# Side-chain changes in a minibinder against an Oscillospiraceae cupin

## The target and its site

The target is a cupin from an Oscillospiraceae bacterium, and the sequence used may represent one domain of the protein. The site centers on a strand near its C-terminus, with adjoining loops and charged side chains from a neighboring strand. The binder has 74 residues.

Target sequence: MEICEFGGEGYMPLTAYGGWRVAIINACERLQEENLRRMERHLGTDEVFILLEGEAALYTGAQKKRFPMELGKLYCVKCGEWHCISMKPGAKAAVVENDDVGKANTEYLYFASEG

Starting binder sequence: SNWRPFFIPRSELAAVIRRQIPDALSSDIDLVLEDKEGVEPVYVLINDEGEIIAFPGATSREQAEAKTEAFLAQ

Folding the sequences together gives this model.
Amino acid sequence: MEICEFGGEGYMPLTAYGGWRVAIINACERLQEENLRRMERHLGTDEVFILLEGEAALYTGAQKKRFPMELGKLYCVKCGEWHCISMKPGAKAAVVENDDVGKANTEYLYFASEG
Amino acid sequence: SNWRPFFIPRSELAAVIRRQIPDALSSDIDLVLEDKEGVEPVYVLINDEGEIIAFPGATSREQAEAKTEAFLAQ
């Protein structure tokens, strides 16, 4: 049996098997709602988010439709779907996706500067 | 939105962003560069509103044009 935890900031992959991986994502400064600068979409995986603790929201589509996360719900971002997450201080979530997700199969949409 | 394609060396990306988006913040440009570290050439779309789409990359101009067409058809 493998027991994994992560108490640092941001995203950390922890365990993987057979093509999938499970990570923890924790709140950090860049994930505060006011600091979000881009959306992502993954070209080869769905991405499952499960809130474990605290307050977070998922944003989907180019219009950034906001979904406050609830404990006990599983949020499956489908392959090719624009998304990002905001996390208030203390928030923690589990993330499940294909282990090969990375720069080579991710597209970014950067918001206009607020200047 | 009028999306304009740029299939360019990564070293030119910051200058292209500054030319297309004169009011772009340096921190926003740095984020794009960090996300594209190790990617050569880079392929991006920039619109009149100052938004940027960055693709994983393309091995040819033909592949880059196909990605643009697929994006615009959505």

In the starting complex, binder strand 3 pairs with the target through backbone hydrogen bonds, Ile52 to target Tyr110 and Ala54 to target Tyr108. Binder helix 2 lies against these tyrosines and target Arg37 and Arg38, while the binder's C-terminus reaches target Arg41.

Nothing here is measured in a laboratory: the structures are computed, and each effect is judged from a prediction model's score for the interface. Every design makes one change to the working design, the best so far, which is initially the starting binder.

## The helices, strand 3 and the C-terminus

E12Q removes the charge from Glu12, a residue in binder helix 1 with no steady target contact. The change is predicted to be neutral and is not kept. Gln12 also stays clear of the target, which probably explains its lack of effect. Binder Leu31 loses its packing against target Arg37 at no apparent cost.

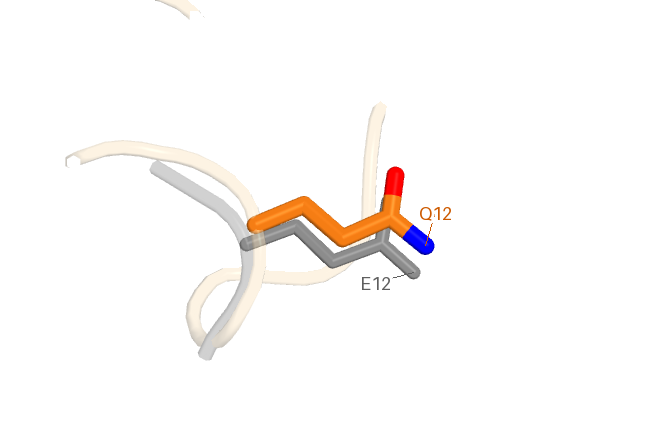
E12Q, with no target residue near enough to draw; in the close-ups the old side chain is gray, the new one orange and target residues blue. Dashes in these pictures mark polar contacts in a single prediction; a bond that most other predictions lack is treated as absent in the text.

Q74Y places an aromatic ring at the binder's C-terminus, where Gln74 hydrogen-bonds to target Arg41. This design ranks far lower. Tyr74 only grazes target Arg41 and Gly80. Binder Gly50 gains a backbone hydrogen bond to target Ala112, but binder Leu31 loses contact with target Arg37 and Arg38, and binder Asp28 with target Ser113. The ring appears to be a poor substitute for a flexible polar partner to the arginine.

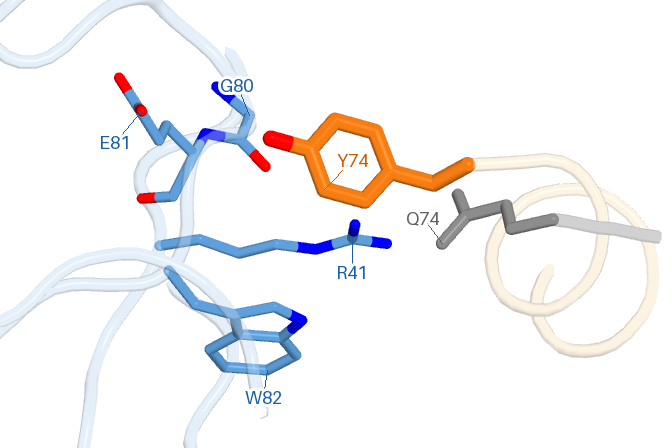
Q74Y with target Arg41, Gly80, Glu81 and Trp82.

In binder helix 2, Leu31 rests against target Arg37, Arg38 and Tyr110, and L31H replaces it with histidine. The predicted effect is strongly negative. His31 retains only a faint contact with Arg37. A flat, polar imidazole probably cannot match leucine's fit against the tyrosine ring and the aliphatic part of Arg38.

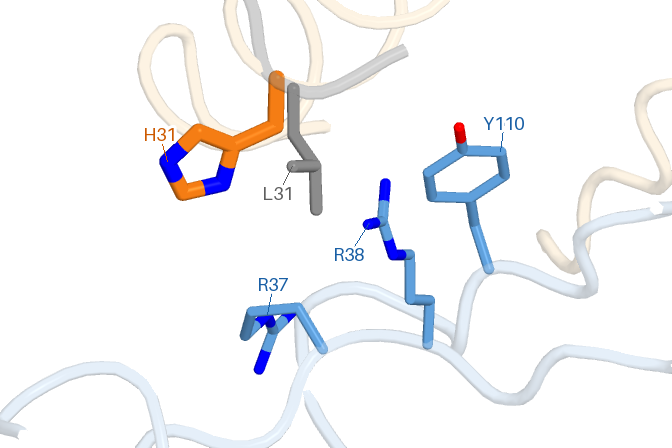
L31H with target Arg37, Arg38 and Tyr110.

Q74W exchanges binder Gln74, the hydrogen-bonding partner of target Arg41, for tryptophan. The result is far inferior by the score. Trp74 does lie against target Arg41 and Gly80, but the hydrogen bond is gone, as are the contacts of binder Asp28 with target Ser113 and binder Leu31 with target Arg37. Together with the tyrosine result, this suggests that aromatic bulk does not compensate for the polar interaction.

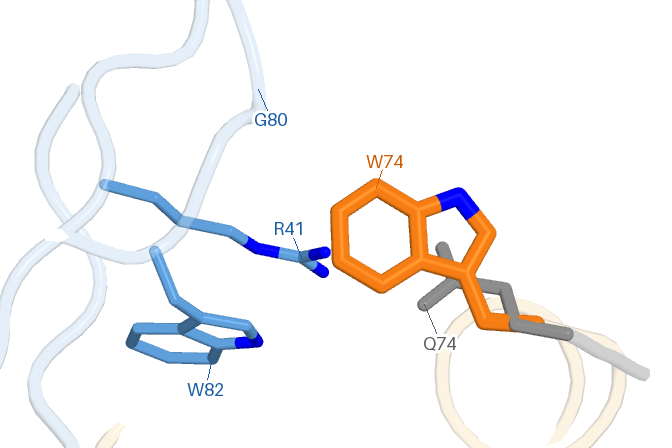
Q74W with target Arg41, Gly80 and Trp82.

I52V removes one carbon from Ile52 in binder strand 3, which both pairs with the backbone of target Tyr110 and packs against that residue. The change is predicted to be very harmful. Val52 preserves both interactions and also touches target Phe111, while binder Leu31 loses target Arg37, as it did harmlessly with E12Q. These contacts do not explain the drop, although the extra carbon may be needed for close packing.

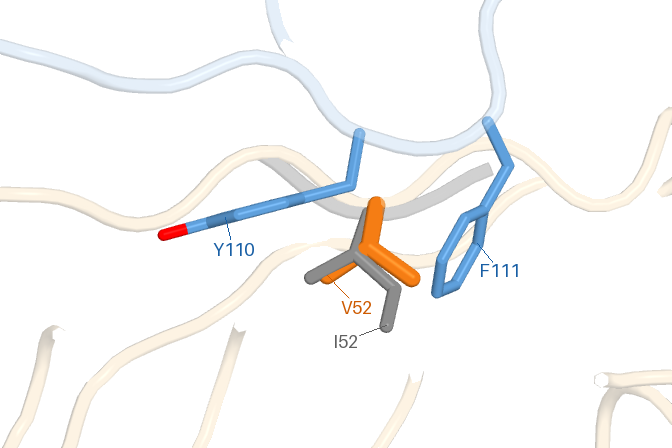
I52V with target Tyr110 and Phe111.

Q74E converts the amide of binder Gln74, hydrogen-bonded to target Arg41, into a carboxylate. This design ranks higher and becomes the working design. Glu74 forms a salt bridge with Arg41, and binder Leu31 again gives up target Arg37. Glutamate has nearly the shape and reach of glutamine, so the likely advantage is charge complementarity without the bulk of a ring.

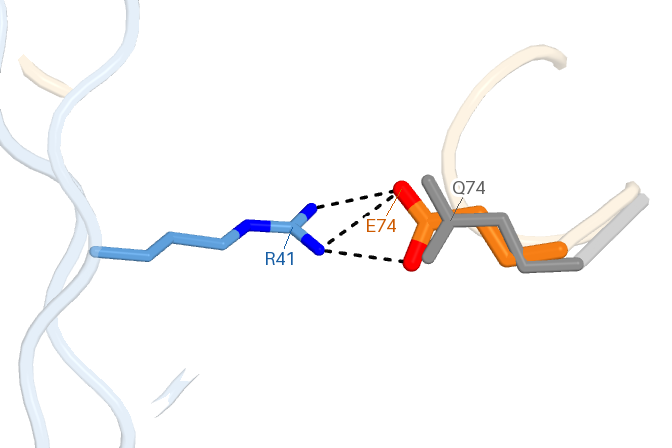
Q74E with target Arg41.

## Helices 2 and 3 and the loop after strand 3

Ser27, in binder helix 2, has no consistent target contact, and S27H enlarges it. The predicted effect is negative. His27 merely brushes target Arg37. Binder Gly50 gains a backbone hydrogen bond to target Ala112, but binder Leu25 and Asp28 lose their hydrogen bonds to target Ser113, and binder Asp35 no longer packs against target Tyr108. The larger side chain may disturb how the helix sits while adding little itself.

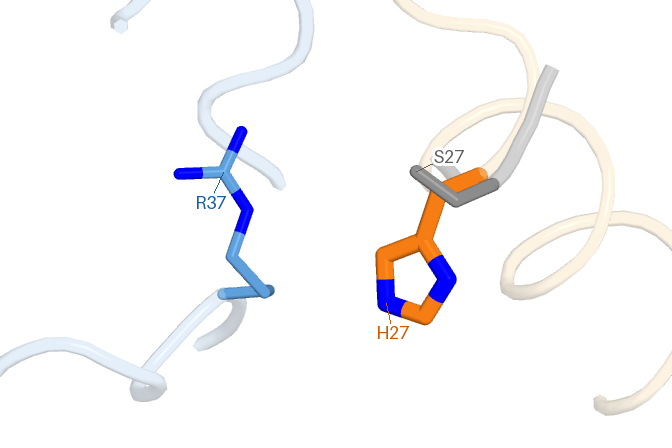
S27H with target Arg37.

D35N neutralizes Asp35 in binder helix 2. The aspartate forms a salt bridge with target Arg38, hydrogen-bonds to target Tyr110, and packs against both of these and target Tyr108. The change is predicted to be deleterious. The binder shifts position, leaving Asn35 against target Lys103 and bringing binder Ile21 onto target Arg37, Tyr110 and Phe111. Binder Asp28 loses its salt bridge with Arg37, and the hydrogen bonds to target Ser113 disappear. Because asparagine is so close to aspartate in size, the charge probably helps fix the original arrangement.

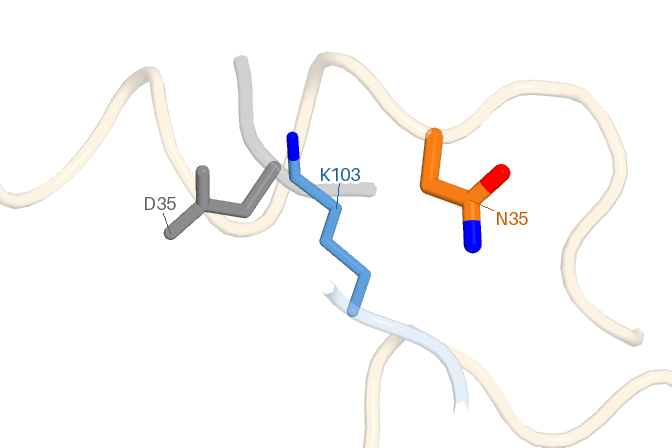
D35N with target Lys103, the old binder superimposed on the new pose.

F71H alters Phe71 in binder helix 3, which makes only slight contact with target Arg41. The design is inferior by the score. His71 touches Arg41 just as lightly, so the interface contacts offer no explanation. One possibility is that a polar ring supports the binder's own packing less well.

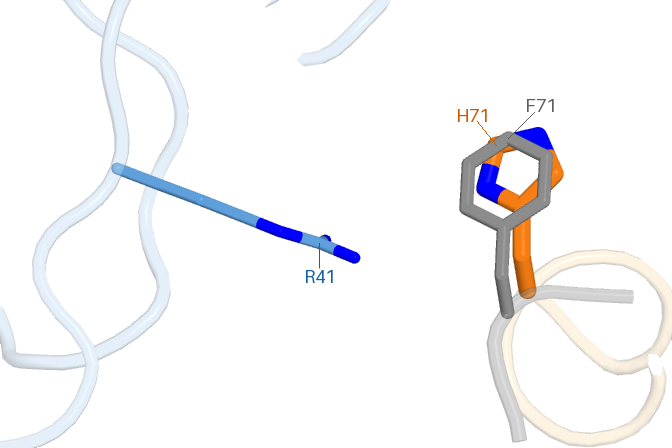
F71H with target Arg41.

D35Y puts tyrosine in place of binder Asp35, the residue that engages target Arg38, Tyr108 and Tyr110. It ranks far below the working design. Tyr35 packs against Tyr108 and hydrogen-bonds to the backbone of target Thr106, but the interactions with Arg38 and Tyr110 are lost. Binder Leu25 and Asp28 also lose their hydrogen bonds to target Ser113. Both replacements at position 35 remove the carboxylate, and this one probably adds a problem of size.

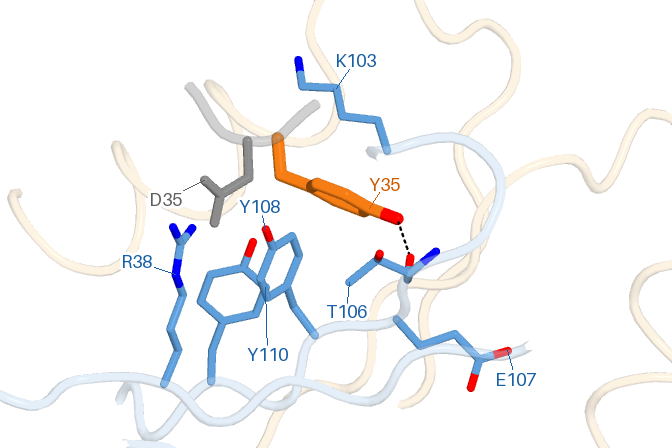
D35Y with target Arg38, Lys103, Thr106, Glu107, Tyr108 and Tyr110.

Just after binder strand 3, Phe55 lies against target Glu107, and F55L makes this loop residue aliphatic. The change is predicted to be highly deleterious. Leu55 still packs against Glu107, so lost contacts do not account for the result. The broad, flat ring may fill this space or brace the loop in a way that leucine cannot.

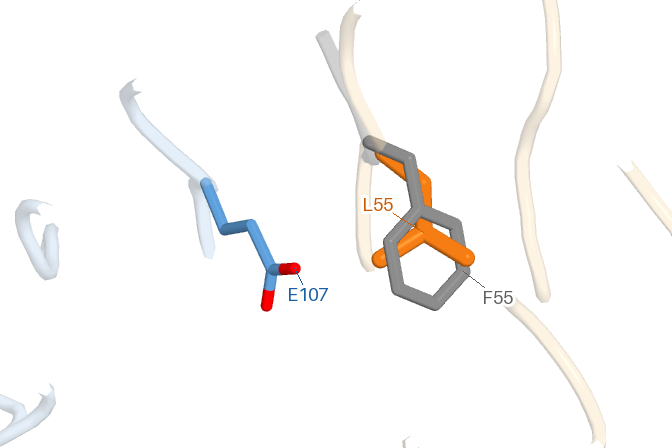
F55L with target Glu107.

K36V replaces Lys36, a residue of binder helix 2 that has no stable target contact, with a short hydrophobic side chain. The change is predicted to be beneficial and is carried forward together with Q74E. Val36 itself only grazes target Lys103. Binder Ala54 now packs against target Tyr108, and binder Pro56 trades target Ala104 and Thr106 for Lys103 and Tyr108, while binder Leu25 loses its backbone hydrogen bond to target Ser113. Removing a positive charge near Lys103 may ease repulsion and let this side of the interface settle, although the smaller size could also contribute.

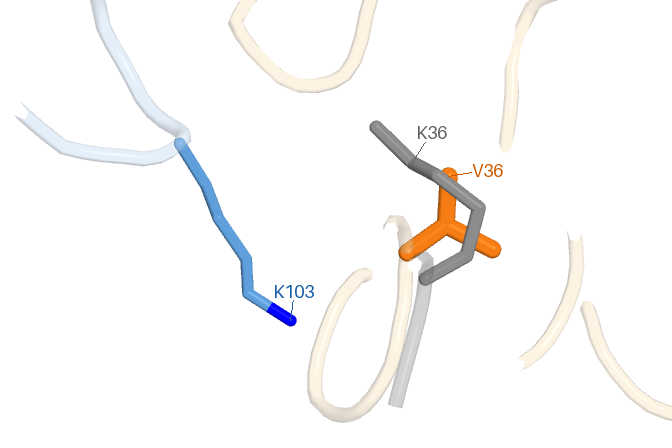
K36V with target Lys103.

## Binder loops and helices facing the target's strand and flanking residues

L25F enlarges Leu25, a binder loop residue now only lightly touching target Ser113. The change is predicted to be harmless but brings no gain, and it is not kept. Phe25 packs against target Ser113 and Glu114 and restores the backbone hydrogen bond to Ser113. Extra contact with this probably flexible tail of the target seems to count for little.

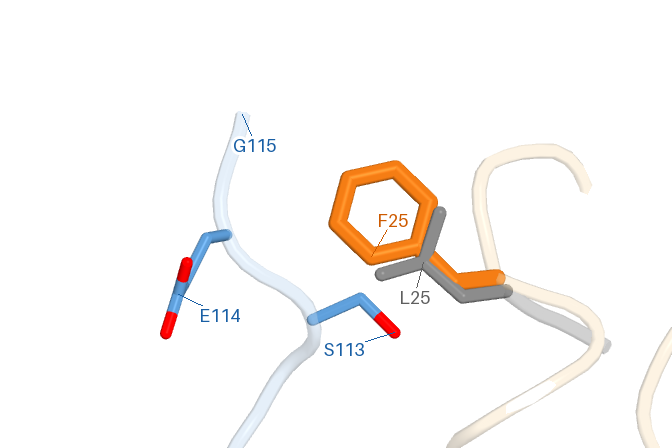
L25F with target Ser113, Glu114 and Gly115.

F55Y adds a hydroxyl to binder Phe55, which packs against target Glu107. The design ranks about level with the working design, which stays in place. Tyr55 keeps the Glu107 contact, although binder Ala54 no longer packs against target Tyr108. The contrast with leucine suggests that the aromatic ring is the important feature.

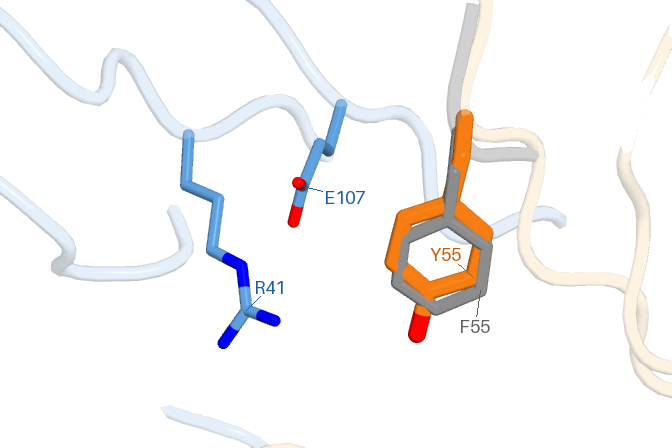
F55Y with target Arg41 and Glu107.

E49N shortens and neutralizes Glu49, a binder loop residue in marginal contact with target Ala112. The predicted effect is negligible, and the change is not adopted. Asn49 touches Ala112 just as faintly, and binder Glu34 loses a backbone hydrogen bond to target Lys103. With no salt bridge to the target at stake, the charge at position 49 appears dispensable.

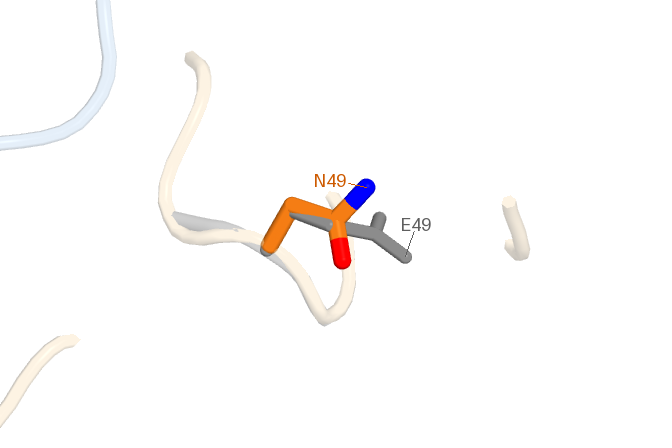
E49N, with no target residue near enough to draw.

Asp28 in binder helix 2 makes a salt bridge with target Arg37 and a hydrogen bond with target Ser113, and D28S replaces it with serine. The change is predicted to be neutral, so the working design is retained. Ser28 makes neither bond and only skims both residues. These peripheral interactions may be too exposed to water to contribute much. The result also cautions against blaming earlier declines on the loss of the bond from Asp28 to Ser113.

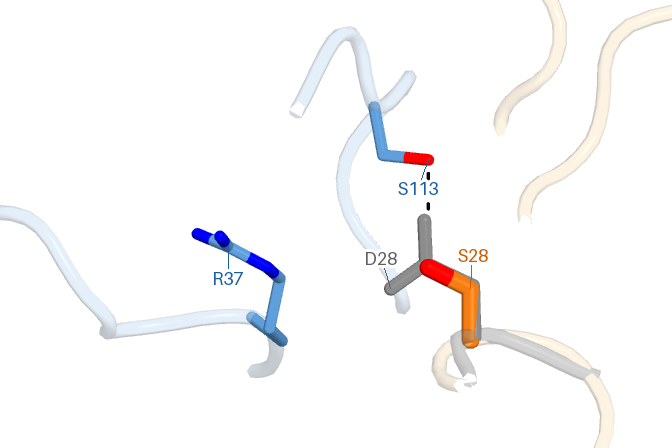
D28S with target Arg37 and Ser113.

D23L makes a binder loop residue hydrophobic where Asp23 has only a glancing contact with target Ser113. The predicted effect is large and negative. Leu23 has no steady target contact, and the binder adopts a different pose. Binder Asp28 loses both of its bonds and binder Leu31 leaves target Arg38, while binder Ile17 meets target Tyr110 and binder Arg10 comes close to the like-charged target Lys103. Asp23 may act indirectly, by shaping the loop before helix 2 or keeping that surface polar.

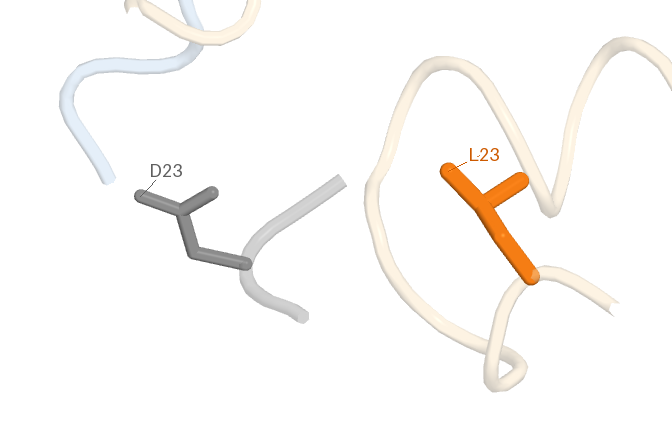
D23L with the old binder superimposed on the new pose and no target residue near enough to draw.

F71I substitutes isoleucine for Phe71 of binder helix 3, at the fringe of target Arg41. The two designs are about equal by the score, and the change is not kept. Ile71 remains in slight contact with Arg41, while binder Glu34 loses its backbone hydrogen bond to target Lys103 and binder Ala54 its packing against target Tyr108. Since isoleucine is tolerated and histidine ranks lower, this position seems to need hydrophobicity more than a ring.

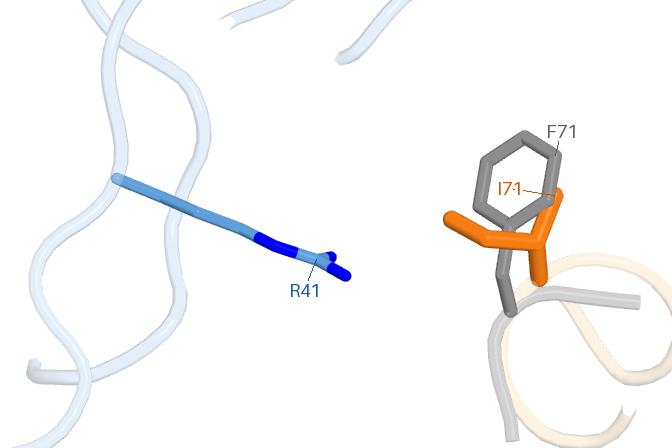
F71I with target Arg41.

L31I moves the side-chain branch of binder Leu31, which packs against target Arg38 and Tyr110, closer to the backbone. This design ranks lower. Ile31 contacts target Arg30 instead, and binder Asp35 loses its packing against Tyr110. Histidine and isoleucine both give up the Arg38 and Tyr110 contacts, which suggests that leucine's shape matters as well as its hydrophobicity.

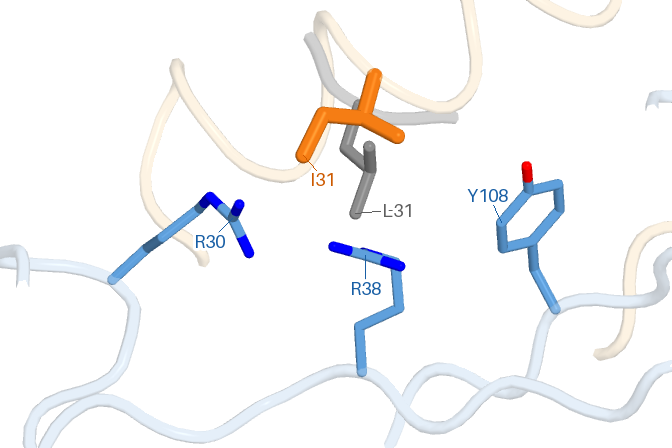
L31I with target Arg30, Arg38 and Tyr108, the old binder superimposed on the new pose.

## The whole interface

The best design combines Q74E and K36V. It ranks far above the starting binder and its interface is predicted with confidence, although whether it actually binds is unknown.

Final binder sequence: SNWRPFFIPRSELAAVIRRQIPDALSSDIDLVLEDVEGVEPVYVLINDEGEIIAFPGATSREQAEAKTEAFLAE

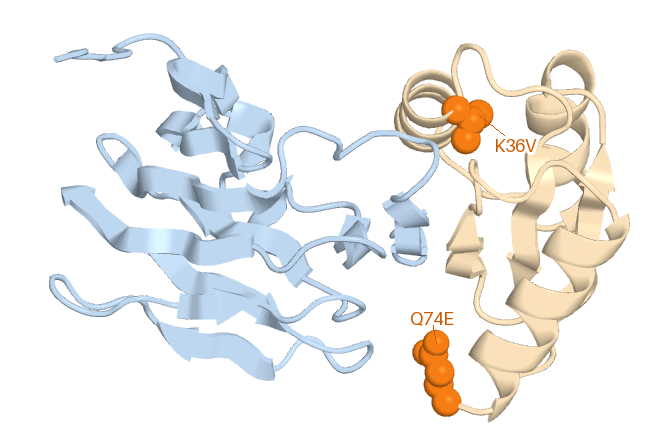
The final complex, with the target pale blue, the binder pale orange and side chains that differ from the start as orange spheres.

The predictions favor a binder that pairs with the target's strand at Tyr108 and Tyr110 and covers those tyrosines with closely fitting side chains. Binder Ile52 and Ala54 supply the backbone pairing, while Leu31, Val32 and Asp35 meet Tyr110 from helix 2. Binder Ile53 packs against target Trp82 and Leu109, Pro56 against target Lys103 and Tyr108, and Lys67 forms a salt bridge with target Glu107, though none of these three is varied here.

The preferred charges are carboxylates opposite two target arginines: binder Asp35 at Arg38 and Glu74 at Arg41. Near target Lys103, valine is favored over lysine at binder position 36. The predictions also favor leucine at binder position 31, isoleucine at 52, an aromatic ring at 55, a hydrophobic residue at 71 and aspartate at 23. Positions 12, 25, 28 and 49 each tolerate the one substitution examined.

The changes to avoid, by these predictions, are aromatic rings at binder positions 35 and 74, loss of the charge at 35, histidine at 27, 31 or 71, and leucine at 23. Seemingly conservative hydrophobic swaps also call for care, since L31I, I52V and F55L all rank lower.